Side-chain changes in a minibinder against dynein light chain roadblock

Target, eukaryotic dynein light chain roadblock: MSEVEATLQRINGHTGVLGTIIVNDEGEPVRATTVCNKDGTPVEDQVGTVKQYAELIPQLAQMARNMVRDLDPGNDLNFLRIRSLHHEIMVHSDPEFTLIVIQNPEATE

Starting binder, 64 residues: QELNEEEELSEKEEEKILIILIQMLIIILIQDYNGGNGGDDEEEVKEELEELEKELEKVKKKLQ

Backbone model:
Amino acid sequence: MSEVEATLQRINGHTGVLGTIIVNDEGEPVRATTVCNKDGTPVEDQVGTVKQYAELIPQLAQMARNMVRDLDPGNDLNFLRIRSLHHEIMVHSDPEFTLIVIQNPEATE
Amino acid sequence: QELNEEEELSEKEEEKILIILIQMLIIILIQDYNGGNGGDDEEEVKEELEELEKELEKVKKKLQ
């Protein structure tokens, strides 16, 4: 198991984490853990779910990055956290890769 | 036959990915600690953070 895979599993093993996805700058998932429902069971459509996150999240992150740069040109986006009714989505990225961590919000409170 | 459609990565790409993964682990642990979830576990969390920061610096050196 590579260091990338081992570290990915460390994140995915953290309390409340439902899934972890790494996306390249073309919107392609390059690594993903099994994405789970809040009860711990795998979501039925793993490929479709991973593709959906990989397509949508980097677009939002780029918009946030543009906003941060527009407000302060010497600044940059470092970390984005989105809390929805059922999930918390943590996003950390650089120009080449976007890391998406999906978490049960009840486990983080 | 299990098919993992993982994209092949260069060594440089793997190191860049590893850096962002370790940084996310640090972010997660800090959030848990500041959120009060780390009460009796304070020393254990600090040790884990120190190990992660050491690992992060090790990977950054490999990328240089």
């Amino acid at each position: 198991m590579s260091e990338v895979e081992a570290t990915l599993q460390r994140i995915n093993g953290h309390t409340g984490v439902l899934g972890t996805i790494i996306v390249n700058d073309e919107g392609e998932p390059v690594r993903a853990t099994t994405v789970c429902n809040k009860d711990g069971t795998p979501v039925e459509d793993q490929v479709g779910t991973v593709k959906q996150y990989a397509e949508l999240i980097p677009q939002l992150a780029q918009m946030a990055r543009n906003m941060v740069r527009d407000l302060d040109p010497g600044n940059d986006l470092n970390f984005l956290r989105i809390r929805s009714l059922h999930h918390e989505i943590m996003v950390h990225s650089d120009p080449e890769f976007t890391l998406i961590v999906i978490q049960n919000p009840e486990a983080t409170e | 036959q299990e098919l993992n459609e993982e994209e092949e990565l260069s060594e440089k790409e793997e190191e860049k990915i590893l850096i962002i993964l370790i940084q996310m682990l640090i972010i997660i642990l800090i959030q848990d600690y500041n959120g009060g979830n780390g009460g009796d576990d304070e020393e254990e969390v600090k040790e884990e953070l120190e190990e992660l920061e050491k690992e992060l610096e090790k990977v950054k050196k490999k990328l240089q």

The site centred on a hydrophobic surface between a target helix (Val4, Leu8, Ile11) and the adjoining sheet (Ile22, Met90, Phe97, Leu99, Val101). The binder's first helix covered it with Ile17, Ile20, Leu21, Met24, Leu25 and Ile28. The binder's N-terminal loop lay beside target Arg31, and Glu55 in its second helix formed a salt bridge with target Arg10.

All structures and effects on binding came from computational prediction, with no laboratory measurement. Each candidate was made from the best design so far, the incumbent, and compared with it. Residues belong to the binder unless assigned to the target.

(1) Glu13Asp with Ile28Thr, both in the first helix, was predicted to be roughly binding-neutral for this binder. The shorter Asp13 still rested against target Phe97. Ile28 had packed against target His14 and Met90, whereas the smaller, more polar threonine only grazed Met90. New contacts elsewhere, including Met24 with target Val91, may have offset that loss. The starting design remained the incumbent.

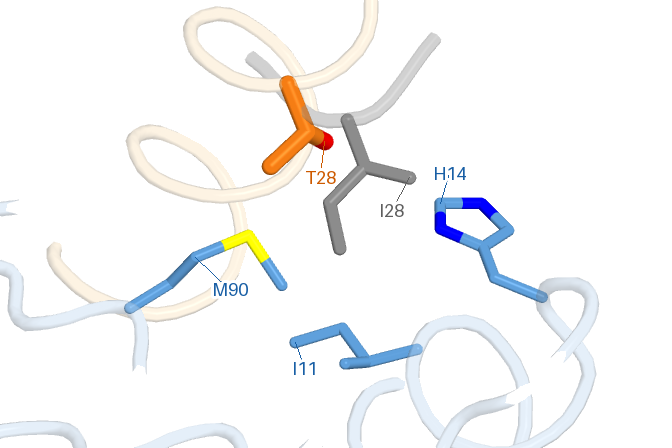
Ile28Thr beside target Ile11, His14 and Met90, with the old side chain in gray, the new one in orange and target residues in blue. These views use one predicted model apiece and draw its polar contacts as dashes; only those that persist from model to model count as bonds in the text.

(2) Benchmarked against the incumbent, the Ile17Val and Leu18Ala candidate ranked lower for predicted binding. Val17 retained the contacts with target Val4, Ile22 and Phe97, while Ala18 kept target Glu3 but no longer reached target Thr7. Trimming two adjacent hydrophobic side chains plausibly loosened the fit between the helices. Neither change was kept.

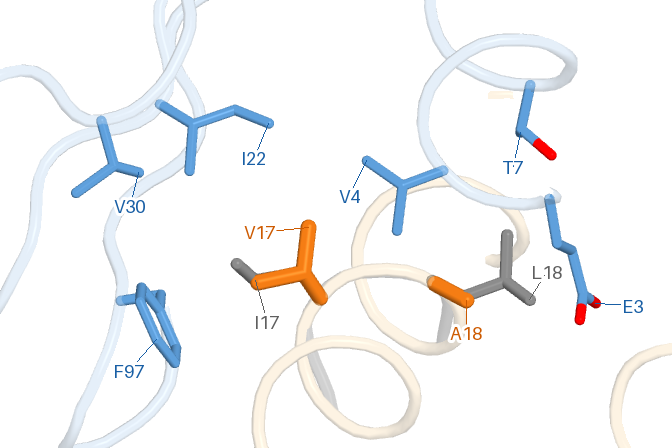
Ile17Val and Leu18Ala with target Glu3, Val4, Thr7, Ile22 and Phe97.

(3) Predicted affinity after Leu18Arg and Gln31Tyr stood below that of the incumbent. Arg18 gained a salt bridge with target Glu3 and contact with target Val4, but lost target Thr7. Farther along the helix, Tyr31 replaced a hydrogen bond to target Arg81 with packing against that residue and target Phe79. Either exchange could have been responsible, and both were discarded.

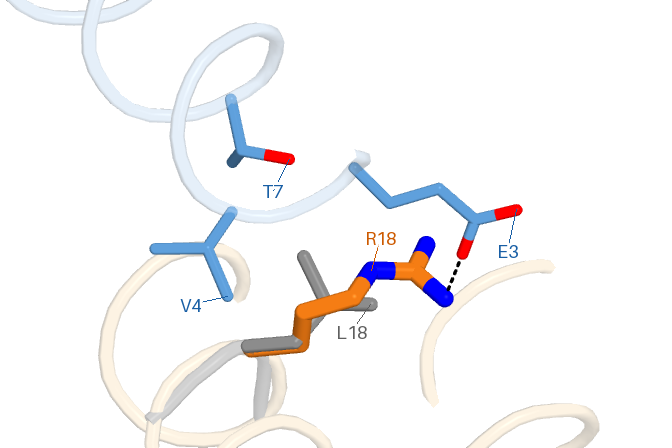
Leu18Arg beside target Glu3, Val4 and Thr7.

(4) Ile27Val with Gly36Ser was essentially binding-neutral in the model. Valine, one carbon smaller than isoleucine, still met target Phe79, suggesting that this contact did not need the extra bulk. Position 36, in the loop after the first helix, made no persistent target contact as either residue. The incumbent was retained.

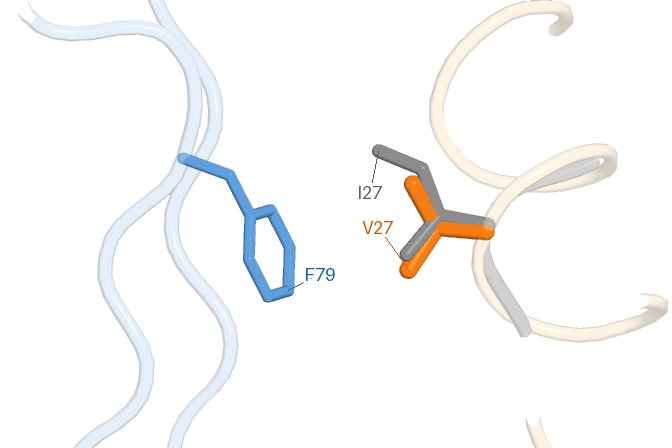
Ile27Val next to target Phe79.

(5) The candidate carrying Ile20Leu and Ile28Leu ranked higher than the incumbent for predicted binding. Leu20 kept target His92, Asp94 and Phe97 and exchanged target Leu99 for Ser93. Leu28 touched target His14 and Met90, as isoleucine had. Leucine branches farther from the backbone and generally suits helices better, which may have improved the fit, although the two changes were not separated. Both were carried forward.

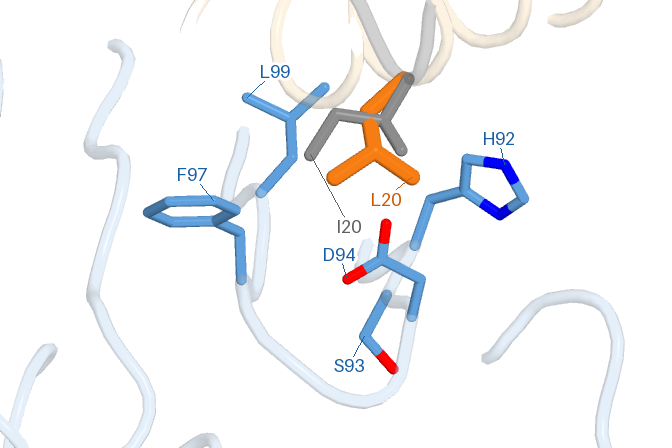
Ile20Leu among target His92, Ser93, Asp94, Phe97 and Leu99.

(6) After Leu18Ile and Gln31Ile, computed affinity stood about level with that of the incumbent. Ile18 preserved the packing against target Glu3 and Val4. Ile31 gave up hydrogen bonds to target Arg81 and Gln103 for packing against target Phe79, Arg81 and Met90, while Leu21 lost target Val4 and Leu28 lost target Met90. Gains and losses appeared to balance, and neither change was adopted.

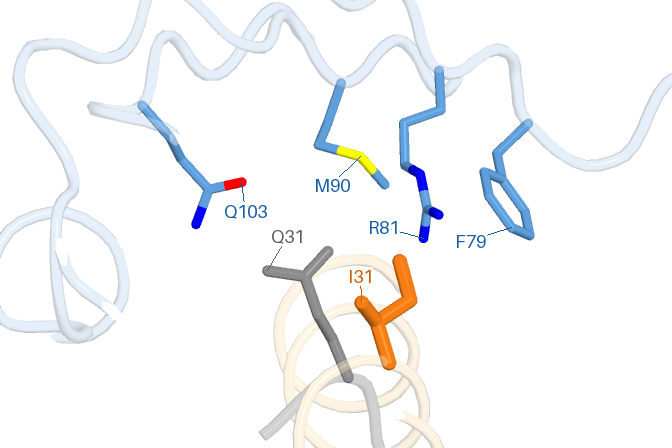
Gln31Ile with target Phe79, Arg81, Met90 and Gln103.

(7) For this binder, Glu5Phe with Leu29Thr was predicted to help binding. In the N-terminal loop, Glu5 had only brushed target Arg31, whereas Phe5 lay across target Pro29, Val30, Arg31 and Ala32, as a broad aromatic ring readily can. Thr29 just reached target His14, where Leu29 had lacked a stable partner. Leu9 also gained target Arg31, and Leu28 gained target Ile11. The added packing offered a likely explanation for the pair's effect, and this candidate became the incumbent.

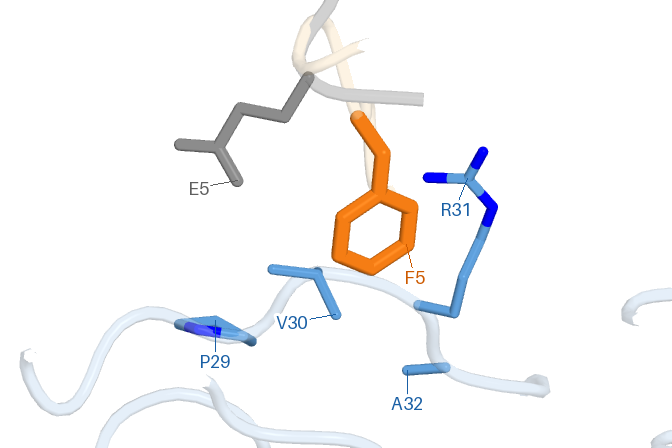
Glu5Phe with target Pro29, Val30, Arg31 and Ala32, the old binder superposed on the new pose.

(8) The Ile27Val and Gly35Arg candidate ranked above the incumbent for modelled binding. Val27 maintained the contact with target Phe79. At the end of the first helix, Gly35 had scarcely reached target Glu109, whereas Arg35 formed a salt bridge with target Glu88, despite lying near the like charges of target Arg81 and Arg83. Target His92 gained packing from Met24 and lost its hydrogen bond with Gln23. The salt bridge may have contributed, but Gly35Arg was not tested alone. Both changes were kept.

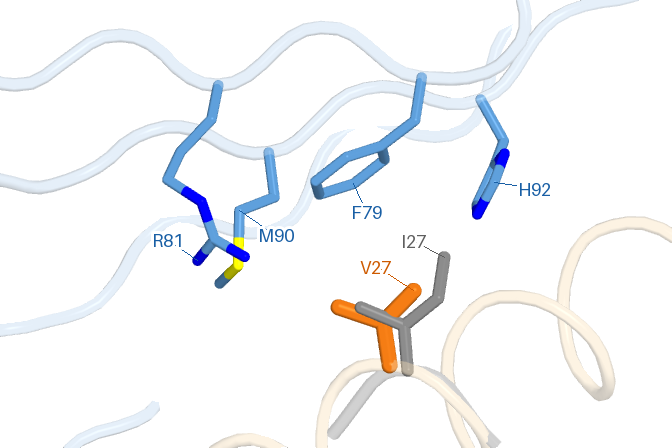
Ile27Val with target Phe79, Arg81, Met90 and His92.

(9) Expected affinity after Glu2Val and Gln23Ser stood roughly level with the incumbent's. Glu2 had lacked a lasting contact, but Val2 packed against target Glu5, Leu8, Gln9 and Arg31. Ser23 still touched target His92. Gln1 and Leu3 gained backbone hydrogen bonds with target Thr34 and Ala32, respectively, while Leu3 left target Val47 and Val50. The loop seemed to have traded one attachment for another, and the incumbent stayed.

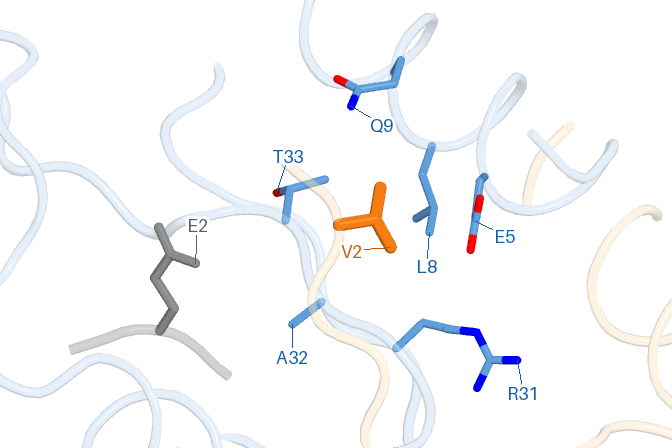
Glu2Val with target Glu5, Leu8, Gln9 and Arg31, the old binder superposed on the new pose.

(10) Gln1Ser with Glu2Val was computed to be close to binding-neutral. Gln1 had skimmed target Gln46 and Val47, whereas Ser1 hydrogen-bonded to target Thr34. Position 2, previously free, now met target Glu5, Gln9 and Arg31. Leu3 again lost target Val47 and Val50, and Phe5 lost target Ala32, possibly cancelling the gains. Neither change was carried forward.

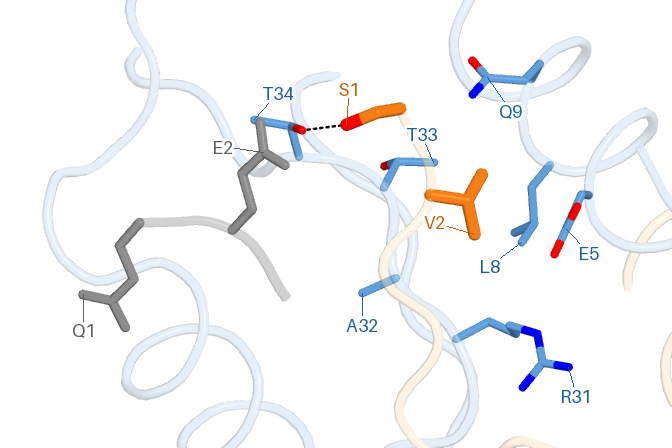
Gln1Ser and Glu2Val with target Glu5, Gln9, Arg31 and Thr34, the old binder overlaid on the new pose.

(11) Benchmarked against the incumbent, the Glu2Val and Lys58Glu candidate ranked about equally for predicted binding. Val2 reproduced the contacts of candidate 9, with the same rearrangement of the loop. Position 58, on the second helix, had no consistent target partner with either charge, which may explain why the reversal was tolerated. The incumbent was unchanged.

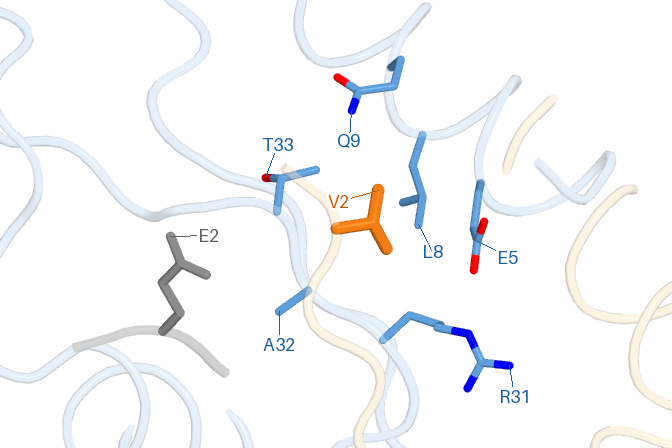
Glu2Val near target Glu5, Leu8, Gln9 and Arg31, the old binder overlaid on the new pose.

(12) After Leu3Ile and Glu13Gln, modelled affinity stood near that of the incumbent. Ile3 kept target Gln46 and gained a backbone hydrogen bond with target Ala32, but relinquished target Val47 and Val50. The uncharged Gln13 stayed against target Phe97 and added a hydrogen bond to target Glu96. The extra polar contacts brought no evident net benefit, and both changes were set aside.

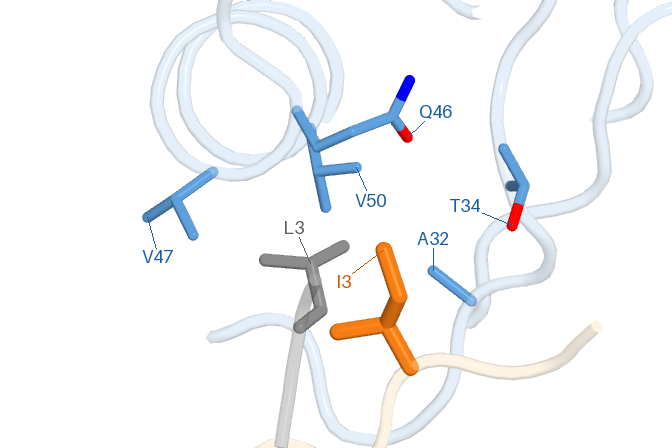
Leu3Ile with target Ala32, Gln46, Val47 and Val50.

(13) For this binder, Met24Ile with Arg35Tyr was predicted to hinder binding. Ile24 retained most of methionine's central contacts but lost target Val91 and His92, perhaps because a shorter, branched side chain could not follow the sheet as closely. Tyr35 exchanged the salt bridge with target Glu88 for packing against target Thr108 and a hydrogen bond to its backbone. Either loss could have mattered, and the candidate was dropped.

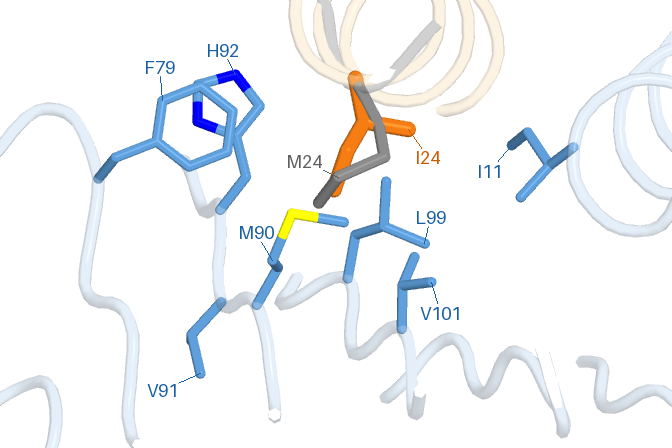
Met24Ile among target Ile11, Phe79, Met90, Val91, His92, Leu99 and Val101.

(14) The Glu13Gln and Gln23Ser candidate ranked about equally with the incumbent for computed binding. Gln13 again kept target Phe97 and hydrogen-bonded to target Glu96, although Lys16 stopped packing against the latter. Ser23 preserved the contact with target His92, suggesting that a small polar residue sufficed there. Neither change was adopted.

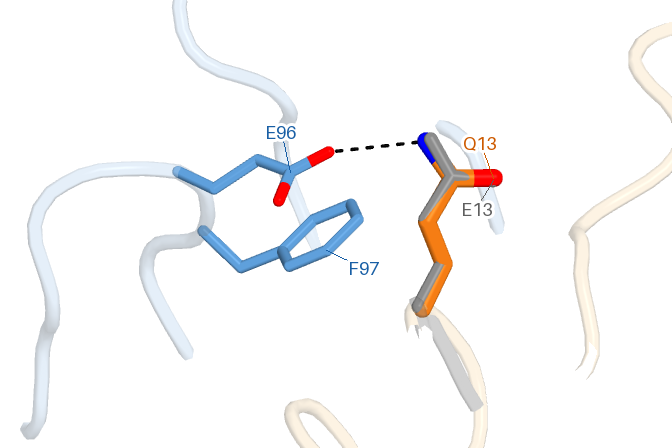
Glu13Gln beside target Glu96 and Phe97.

(15) Predicted affinity after Leu28Glu and Glu55Arg stood below the incumbent's. Leu28 had contacted target Ile11, His14, Val17 and Met90, whereas Glu28 kept only His14, adding a backbone hydrogen bond. Arg55 gained a salt bridge with target Glu3 and a hydrogen bond to target Thr7, but now faced its former partner, target Arg10, with a like charge. Lost hydrophobic packing and charge repulsion were both plausible causes. The pair was rejected.

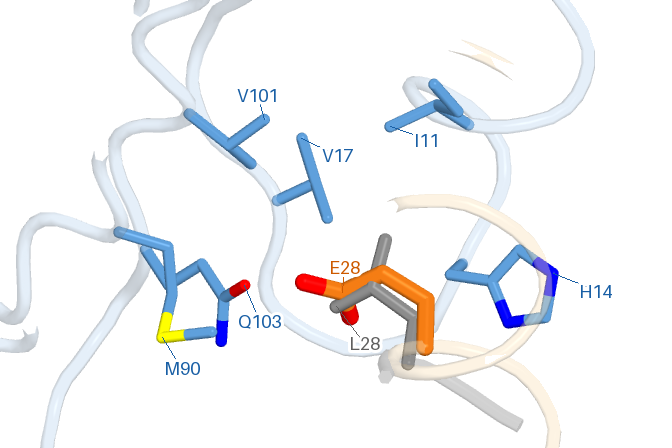
Leu28Glu with target Ile11, His14, Val17 and Met90.

(16) Gln1Asn with Val27Ile was modelled as approximately binding-neutral. Where Gln1 had made only glancing contact, Asn1 hydrogen-bonded to target Asp45 and the backbone of target Val47. Such bonds at a chain end may add little because water competes for them. Ile27 met target Phe79 as valine had, and the incumbent was retained.

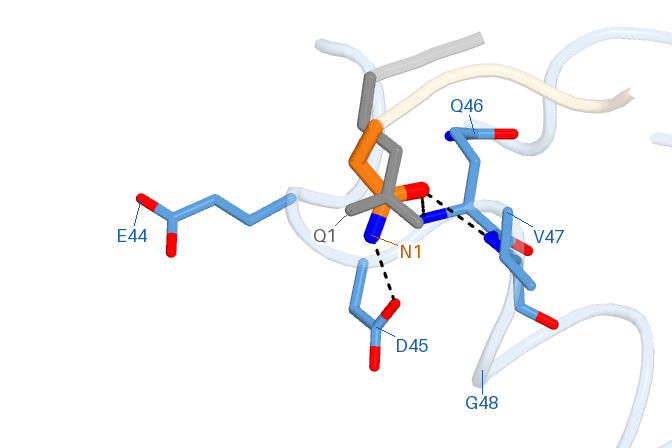
Gln1Asn beside target Asp45, Gln46 and Val47.

Candidate 8 was the best design overall, carrying Glu5Phe, Ile20Leu, Ile27Val, Ile28Leu, Leu29Thr and Gly35Arg. It ranked far above the starting binder for predicted binding, and its interface was modelled with confidence.

Final binder: QELNFEEELSEKEEEKILILLIQMLIVLTIQDYNRGNGGDDEEEVKEELEELEKELEKVKKKLQ

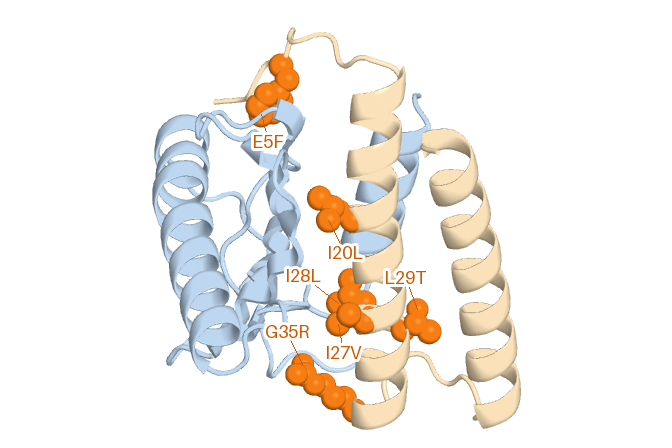
The final complex, with the target in pale blue, the binder in pale orange and side chains that differ from the start as orange spheres.

The predictions favored a hydrophobic helical face of Ile17, Leu20, Leu21, Met24, Leu25 and Leu28 against the target's helix and sheet, with leucine or isoleucine at position 18 and valine or isoleucine at 27. Around it, the preferred design had an aromatic Phe5 over target Pro29 to Ala32, a polar Gln31 by target Arg81, and complementary charges from Lys16, Arg35 and Glu55 at target Glu96, Glu88 and Arg10, respectively. New contacts at positions 1 to 3 and 13 offered no clear predicted gain. Because changes came in pairs, individual preferences remained inferences. The combinations to avoid were those that shrank positions 17 and 18, put a charge at 18 or 28, or disturbed core packing while removing the salt bridge to target Glu88 or Arg10.